The target was a bacterial winged helix-turn-helix transcriptional regulator.

Target sequence: MLDDDPVFKALADPVRRLLLDLLFAQDGRSLGELDAAVNEHTEMTRFGVSKHLRQLENAGLVLTRKRGRTKHHYLNPVPIQQIHQRWIGKYTERAGIASVLLGMKEHLEQSPDEPKRPGHEPKDES

Starting antibody Fv, numbered sequentially along each chain: VH: EVQLVQSGAEVKKPGESLKISCKGSGYNFNFARIGWVRQMPGKGLEWMGLIDLFLNEIEYSPSFQGQVTISADKSITTAYLQWSSLKASDTAMYYCARIYFTLTETSISWGQGTLVTVSS VL: DIVMTQTPLSSPVTLGQPASISCRSSQSLLADEGSNELSWLQQRPGQPPRLLIYEASNRASGVPDRFSGSGAGTDFTLKISRVEAEDVGVYYCMQTYEYPYTFGGGTKVEIK

A model of the two together, with the target as the first chain:
Amino acid sequence: MLDDDPVFKALADPVRRLLLDLLFAQDGRSLGELDAAVNEHTEMTRFGVSKHLRQLENAGLVLTRKRGRTKHHYLNPVPIQQIHQRWIGKYTERAGIASVLLGMKEHLEQSPDEPKRPGHEPKDES
Amino acid sequence: EVQLVQSGAEVKKPGESLKISCKGSGYNFNFARIGWVRQMPGKGLEWMGLIDLFLNEIEYSPSFQGQVTISADKSITTAYLQWSSLKASDTAMYYCARIYFTLTETSISWGQGTLVTVSS
Amino acid sequence: DIVMTQTPLSSPVTLGQPASISCRSSQSLLADEGSNELSWLQQRPGQPPRLLIYEASNRASGVPDRFSGSGAGTDFTLKISRVEAEDVGVYYCMQTYEYPYTFGGGTKVEIK
């Protein structure tokens, strides 16, 4: 099993999640651009933004490139995708089945003497 | 551990084609930057260009633009440097390098080199 | 292209004595983020290059503390405080400020 703890620790902070969302919306931003964007939502020093960005880099969620005179930062979604595929995805698939079953229960309770059309089962696992 | 292992030495004649390889391990090749460096006999280092496998971009130094082709095959974690028609002046040692930047660090890991000798 | 000029071309040094290598760039290597994009490489005889110093003054992992880098902008210095036999080789500065990356001409350090 790969060690996913660094990714979970990196995601456990609202500023780091904001930084990922900012890169999702506009990839390839410089530290200055990210600093400005974070400060539209909350007050934070450039050192504080840099520290959070470094934690995302250490977790593999951000990649850095030099393009011309400036370092640019890019969202790397692969570690998140891998955690989804290996672990989280099974829970969301199970939750989907649970939602269908709850909907069928509600339908049966609304019309006690009327037969219902058969529900269908969602696809298992992913 | 980051490792770059290059293909073996080559002895070629002018006009022949050649493709040398650089196989990487110990890092995610799909997110790597692999550069190529020439060292002519008794001379210094010359940057030839690089391939950025995350951005899918290739950059060539102007003196090497049109002279070589840089490519990669992600399925076997291998970068390539290729000539369509070798010249005697292509005799040199060729290094591949993985260049990794973070906010605070630069890391460069080098292959062992591939000696290319072009003579009649 | 950024031109990197190294001096001296050769630095014969008595074992245990210091060595100092200079590198000048044709333009400032100070990036917008405040880092100087200058690295020092060592190439021992018959070996590939090895990163010693990045961002002008930071030692790469596993590099002994007798190696130090200093400088900013256009002027940079690599110092070896006490040259050892294993330090024989050619030292290069390398700029990573902009493409194409470029190297200095090299400085040969040898024991006299």

Every structure and outcome described here was predicted by computation, and none was measured.

## Candidate 1: heavy D52G

Heavy D52G, in CDR-H2, was predicted to be severely damaging compared with the starting design. The aspartate had rested against target R65 and formed a salt bridge with it. Glycine has no side chain to pair with the arginine and also makes a loop more flexible, and either effect could have contributed. The variant could not be placed reliably on the target, so its contacts remained unknown. The starting design was kept.

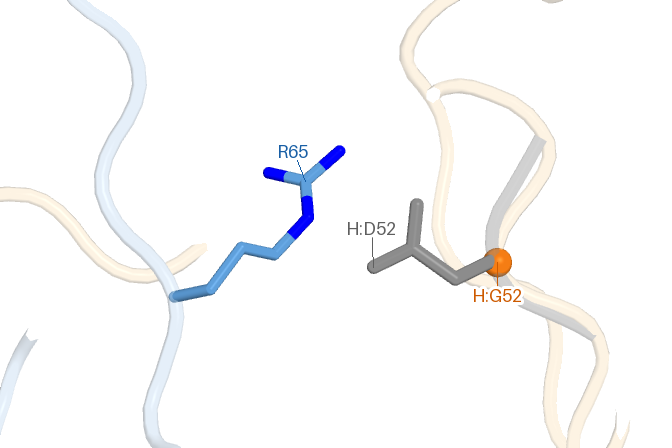
Heavy D52G near target R65, with the variant laid onto the earlier design's pose (old side chain gray, new residue orange, target blue). Throughout, dashed lines are the polar contacts of just the one model drawn; only those that persist from model to model count as bonds in the text.

## Candidate 2: heavy R33I

With heavy R33I, in CDR-H1, predicted affinity rose sharply. The arginine had lain against target R65, bringing two positive charges together. Isoleucine kept the contact without the charge, so relief of repulsion was the likely benefit. Elsewhere, heavy F54 reached target N76 and heavy F101 reached target T64, while heavy L103 lost its packing against target E57. This became the best design so far.

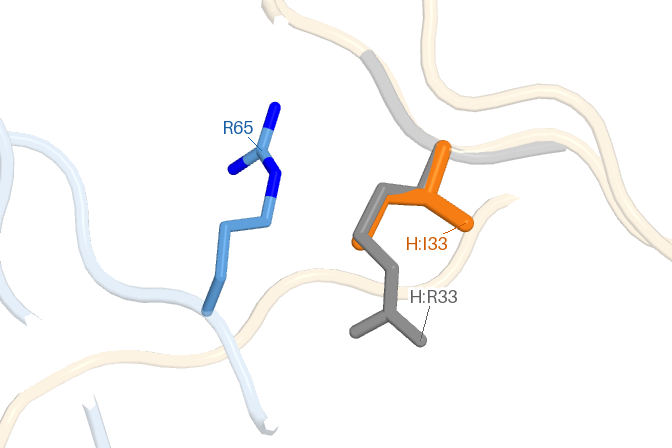
Heavy R33I beside target R65.

## Candidate 3: heavy F31I, light E37D

Heavy F31I in CDR-H1 and light E37D in CDR-L1 were together computed to be favorable. The smaller isoleucine gave up contact with target N76 and V78 but still touched target L63 and kept a backbone hydrogen bond with target R65. The shorter aspartate no longer lay against target K66, yet preserved the salt bridge to it. The lost contacts therefore seemed dispensable, although their loss did not explain the gain. Both changes were carried forward.

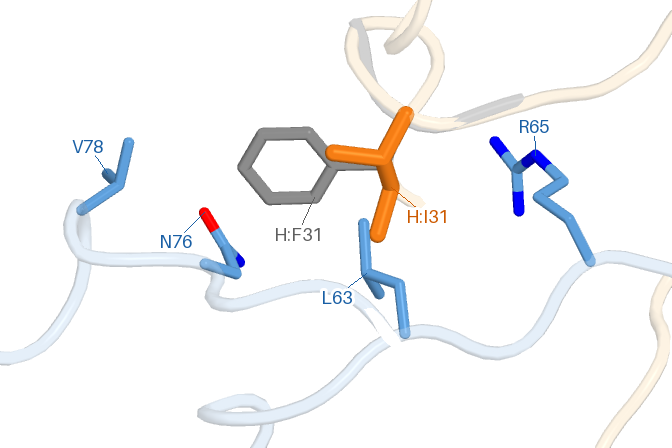
Heavy F31I with target L63, R65, N76 and V78.

## Candidate 4: heavy L103K, light D32T

Combining heavy L103K in CDR-H3 with light D32T in CDR-L1 made predicted affinity fall steeply. Lysine added a hydrogen bond to target H73 but, like the leucine before it, lay against the positively charged target R54. Threonine added hydrogen bonds with target R69 and T70, while neighboring light E33 lost its bond to the backbone of target K71. Adding a positive charge and removing a negative one probably suited this basic surface poorly. Neither change was kept.

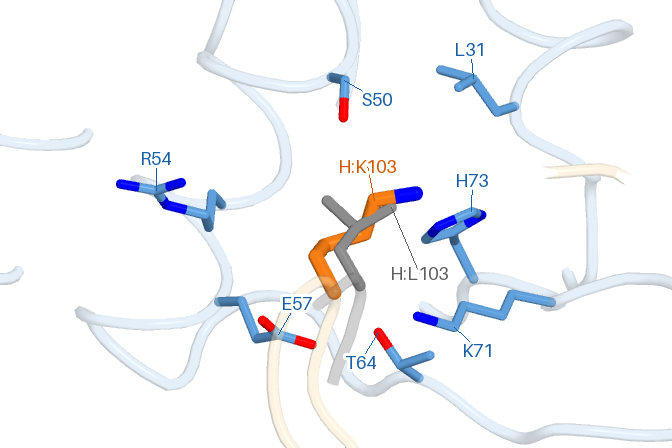
Heavy L103K among target residues including R54, E57, K71 and H73.

## Candidate 5: heavy E105Q

Heavy E105Q, in CDR-H3, left predicted affinity about the same. Glutamate had only grazed target K71, and the similarly shaped but neutral glutamine did likewise, while heavy L103 lost contact with target H73. The charge apparently contributed little in this design. The best design so far retained glutamate.

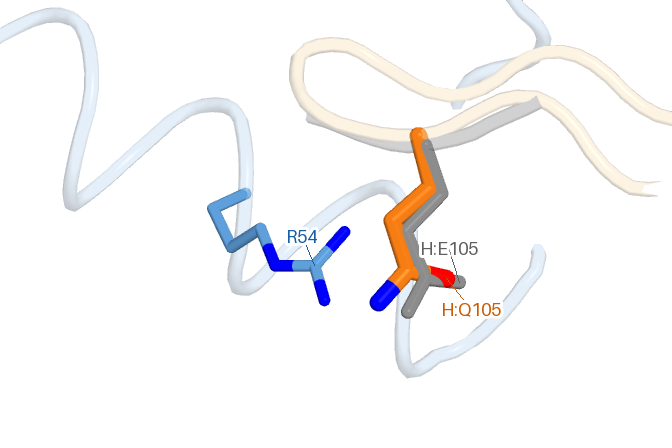
Heavy E105Q shown with target R54.

## Candidate 6: heavy L55Y

Predicted affinity was much lower with heavy L55Y, in CDR-H2. Leucine had touched both target R67 and Y74. Tyrosine kept only the latter contact, and adjacent heavy F54 lost its own contact with target Y74. The larger, more rigid ring probably disturbed the way these two neighbors fitted against the target's strands. Leucine stayed.

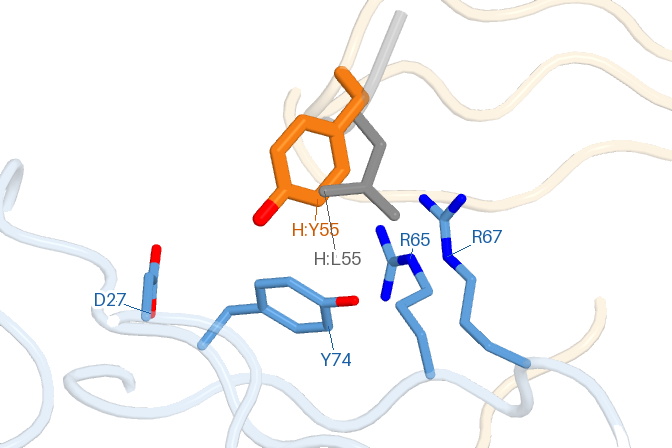
Heavy L55Y with target D27, R65, R67 and Y74.

## Candidate 7: light D32W, light E33L

The CDR-L1 pair light D32W and light E33L was computed to be strongly unfavorable. Tryptophan kept the backbone bond with target R69 and spread across target L31, R46 and T70. Leucine touched target L31 but could not replace glutamate's hydrogen bonds to target T70 and the backbone of target K71. The new nonpolar contact seemed a poor exchange for those bonds and two negative charges, and the pair was dropped.

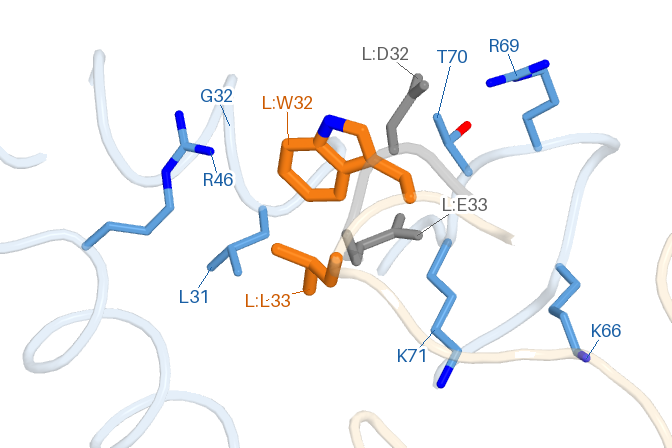
Light D32W and E33L near target L31, R46, R69, T70 and K71.

## Candidate 8: heavy F101L, heavy T102A

Heavy F101L and heavy T102A, both in CDR-H3, were predicted to be tolerated, with no clear gain. Leucine preserved phenylalanine's contacts with target T64 and K66 and also reached target R65 and K71. Alanine retained the backbone hydrogen bond with target K71, an interaction that did not need threonine's hydroxyl. Light Y97 also gained a backbone bond with target K66. The best design so far was unchanged.

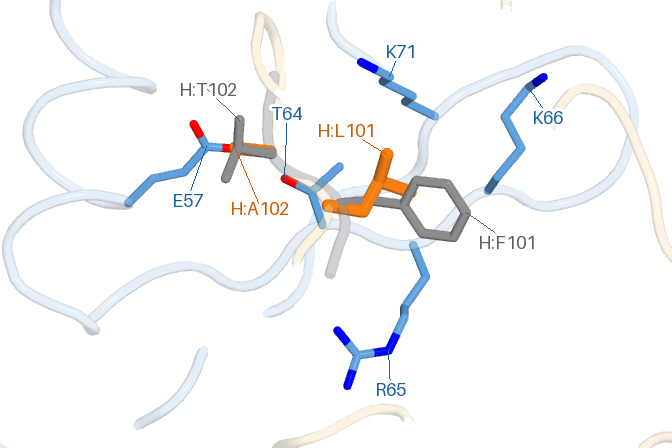
Heavy F101L and T102A with target E57, T64, R65, K66 and K71.

## Candidate 9: heavy F54L, heavy F101L

When heavy F54L in CDR-H2 accompanied heavy F101L, predicted affinity fell. Leucine at heavy 54 still met target L63 and Y74, leucine at heavy 101 still met target T64 and K66, and both added target R65. Since heavy F101L had been tolerated in the previous pair, heavy F54L was the likelier cause. The contacts alone did not explain the fall, though a flat ring may have fitted this hydrophobic patch better. Both phenylalanines stayed.

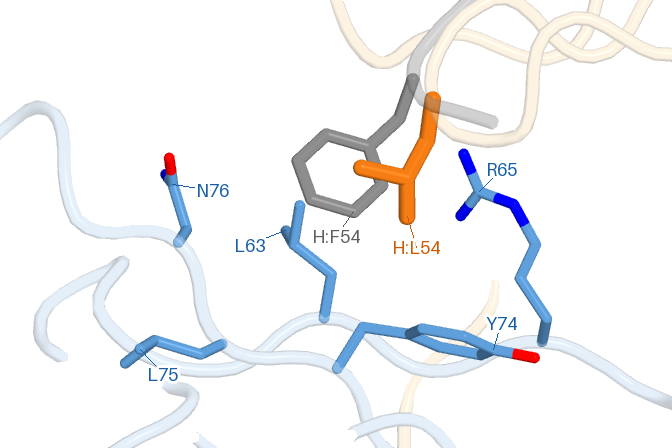
Heavy F54L among target residues including L63, R65 and Y74.

## Candidate 10: heavy I33S, heavy E57K

Heavy I33S in CDR-H1 with heavy E57K in CDR-H2 was predicted to be damaging. The small serine scarcely reached target R65, against which isoleucine had rested. Lysine replaced a salt bridge to target R67 with a close approach of two positive charges. Lost packing and new repulsion were both plausible costs, but their shares could not be separated. Neither change was adopted.

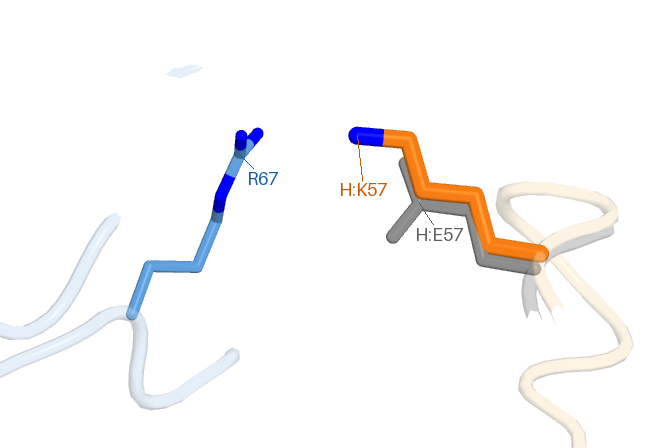
Heavy E57K beside target R67.

## Candidate 11: heavy I31W, heavy L103W

Two tryptophans, heavy I31W in CDR-H1 and heavy L103W in CDR-H3, lowered predicted affinity. The first restored the contacts with target N76 and V78 that phenylalanine had once made. The second kept leucine's partners and added target L31, S50 and L53, plus a hydrogen bond to target H73. These gains did not account for the outcome, although bulky rings can touch more residues while fitting less comfortably. The pair was set aside.

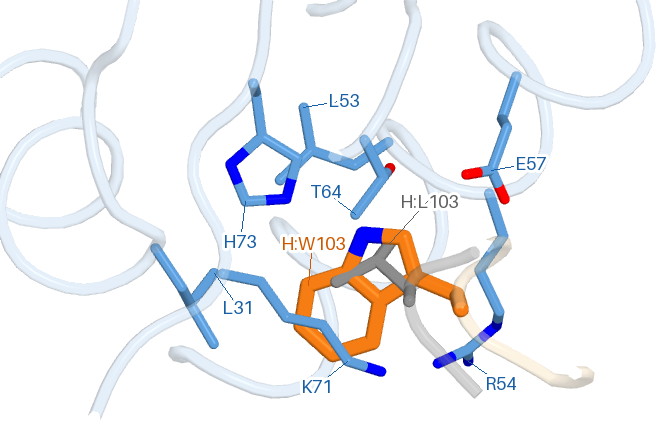
Heavy L103W near target L31, L53, R54 and H73.

## Candidate 12: heavy L103T, light Y97A

Heavy L103T in CDR-H3 with light Y97A in CDR-L3 was predicted to be advantageous. Threonine traded leucine's packing against target R54 and H73 for contact with target S50, kept the backbone bonds, and added hydrogen bonds to target E57 and H73. Alanine still touched target R69, which now also met light E98 and formed backbone bonds with light S28 and L30. Light E33 lost some packing against target T70 and K71.

Removing the tyrosine ring may have let target R69 settle among the light loops, while threonine's hydroxyl suited its polar neighbors. Neither change was tested alone, and both entered the best design so far.

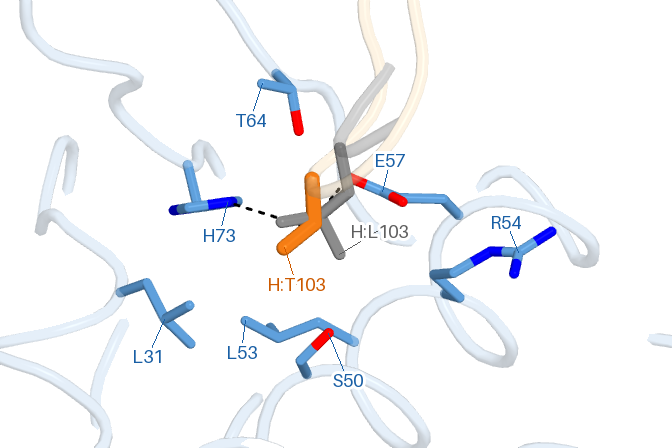
Heavy L103T near target S50, R54, E57 and H73.

## Candidate 13: heavy E57D, light L30V

Predicted affinity held roughly steady with heavy E57D in CDR-H2 and light L30V in CDR-L1. The shorter aspartate lost the salt bridge to target R67 and only brushed it, though it kept a negative charge nearby. Valine preserved leucine's backbone bond with target R69. The bridge may have been dispensable, or offset by new packing of light D32 against target T70 and light E33 against target L31. Neither change was carried forward.

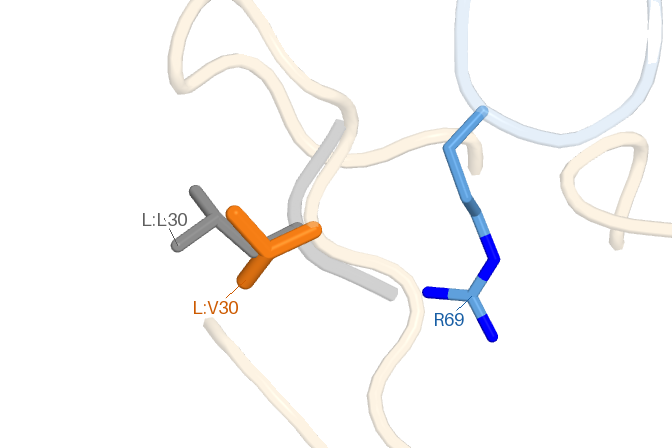
Light L30V beside target R69.

## Candidate 14: heavy F54W, heavy T103Y

Heavy F54W in CDR-H2 and heavy T103Y in CDR-H3 were computed to be highly unfavorable together. Tryptophan stayed on target L63 but left target Y74 for target N76 and P77. Tyrosine lay against target L31, S50 and H73 and kept the backbone bonds, but lost threonine's side-chain hydrogen bonds to target E57 and H73. Either larger ring may have sacrificed a useful interaction, and both were discarded.

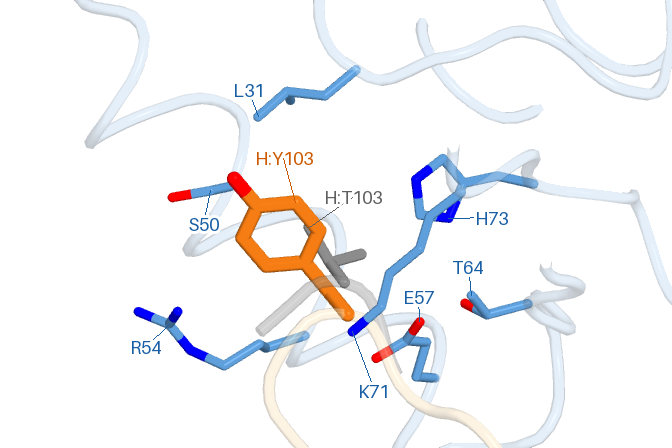
Heavy T103Y near target L31, S50, E57 and H73.

## Candidate 15: heavy I31E, heavy T103Y

Pairing heavy I31E in CDR-H1 with heavy T103Y gave lower predicted affinity than the best design so far. Glutamate kept isoleucine's contacts and added a hydrogen bond to target N76. Tyrosine again lacked the side-chain bonds to target E57 and H73. Its presence in two unfavorable pairs suggested a poor fit at heavy 103, without proving it. Neither change was retained.

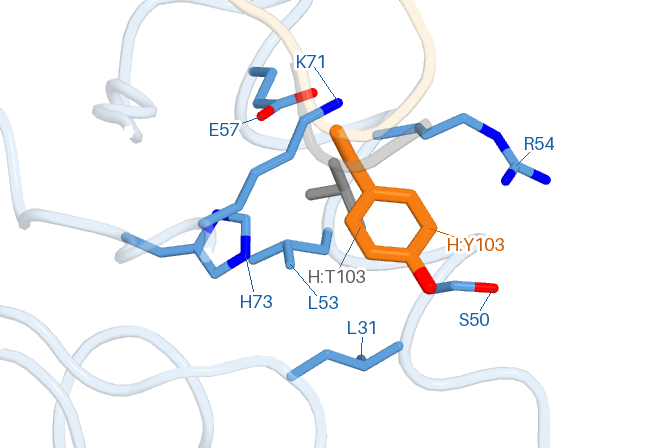
Heavy T103Y among target residues including S50, R54, E57 and H73.

## Candidate 16: heavy F54I, heavy T102W

Predicted affinity fell with heavy F54I in CDR-H2 and heavy T102W in CDR-H3. Isoleucine kept target L63 but exchanged target Y74 for R65. Tryptophan retained the backbone bond with target K71 and reached R54 and E57 on the target's helix. Meanwhile heavy I33, F101 and T103 lost contact with target R65, T64 and S50, respectively, suggesting that the new packing came at the expense of the existing fit. The pair was not kept.

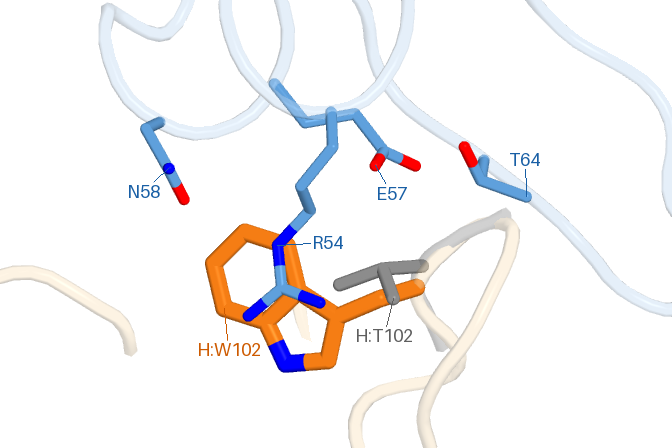
Heavy T102W with target R54, E57, N58 and T64.

## Candidate 17: heavy I33Q, heavy T103L

Heavy I33Q in CDR-H1 with heavy T103L in CDR-H3 was predicted to be tolerated, leaving affinity about level. Glutamine lay against target R65 as isoleucine had, consistent with this position accepting uncharged side chains of sufficient reach. Leucine lost threonine's side-chain hydrogen bonds but regained target R54, and light A97 gained a backbone bond with target R69. Threonine thus appeared replaceable, at least in this pairing. The best design so far stood.

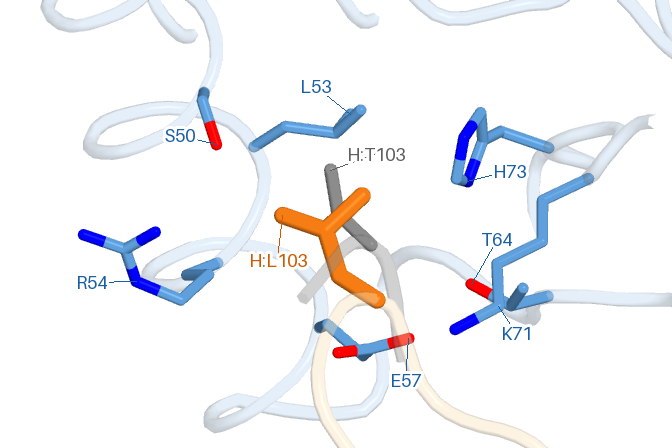
Heavy T103L near target S50, R54, E57 and H73.

## What the predictions favored

Candidate 12 was the best overall, with far higher predicted affinity than the start. It carried heavy F31I, R33I and L103T together with light E37D and Y97A.

Final sequence: VH: EVQLVQSGAEVKKPGESLKISCKGSGYNFNIAIIGWVRQMPGKGLEWMGLIDLFLNEIEYSPSFQGQVTISADKSITTAYLQWSSLKASDTAMYYCARIYFTTTETSISWGQGTLVTVSS VL: DIVMTQTPLSSPVTLGQPASISCRSSQSLLADEGSNDLSWLQQRPGQPPRLLIYEASNRASGVPDRFSGSGAGTDFTLKISRVEAEDVGVYYCMQTAEYPYTFGGGTKVEIK

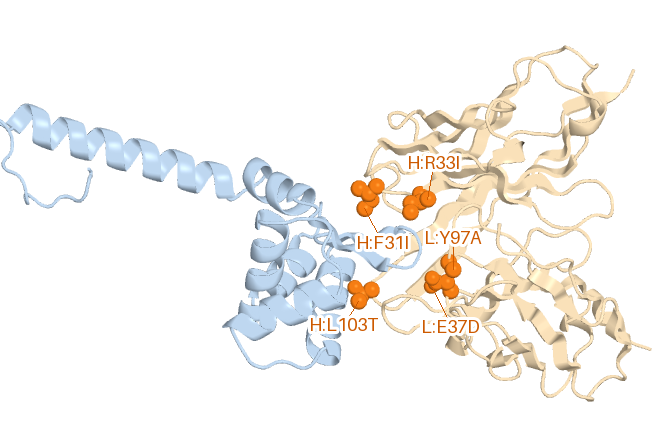
The whole final complex, with the target pale blue, the binder pale orange and side chains that differ from the start as orange spheres.

The predictions favored an acidic binder facing this basic site. In the final model, heavy D52, E57 and E105 formed salt bridges with target R65, R67 and R54, respectively, and light D37, E55 and E98 did so with target K66, K71 and R69. The case for aspartate at heavy 52 was clearest. Light D32 and E33 supplied hydrogen bonds along target R69 to K71, and replacing both with hydrophobic residues was strongly disfavored. Positive charge was best avoided at heavy 33, and probably at heavy 57 and 103.

For packing, the preferred set was isoleucine at heavy 31, an uncharged, medium-sized residue at heavy 33, phenylalanine at heavy 54 and leucine at heavy 55, covering target L63, R65 and Y74. Heavy 101 accepted phenylalanine or leucine, heavy 102 threonine or alanine, and heavy 103 threonine or leucine, with the last two positions making backbone bonds to the target. A small residue at light 97 accompanied fuller engagement of target R69.

Most of these preferences came from paired changes and so remained tentative. Still, every candidate that introduced tryptophan or tyrosine had lower predicted affinity, even when it touched more of the target. Complementary charge and a close fit were favored over added bulk.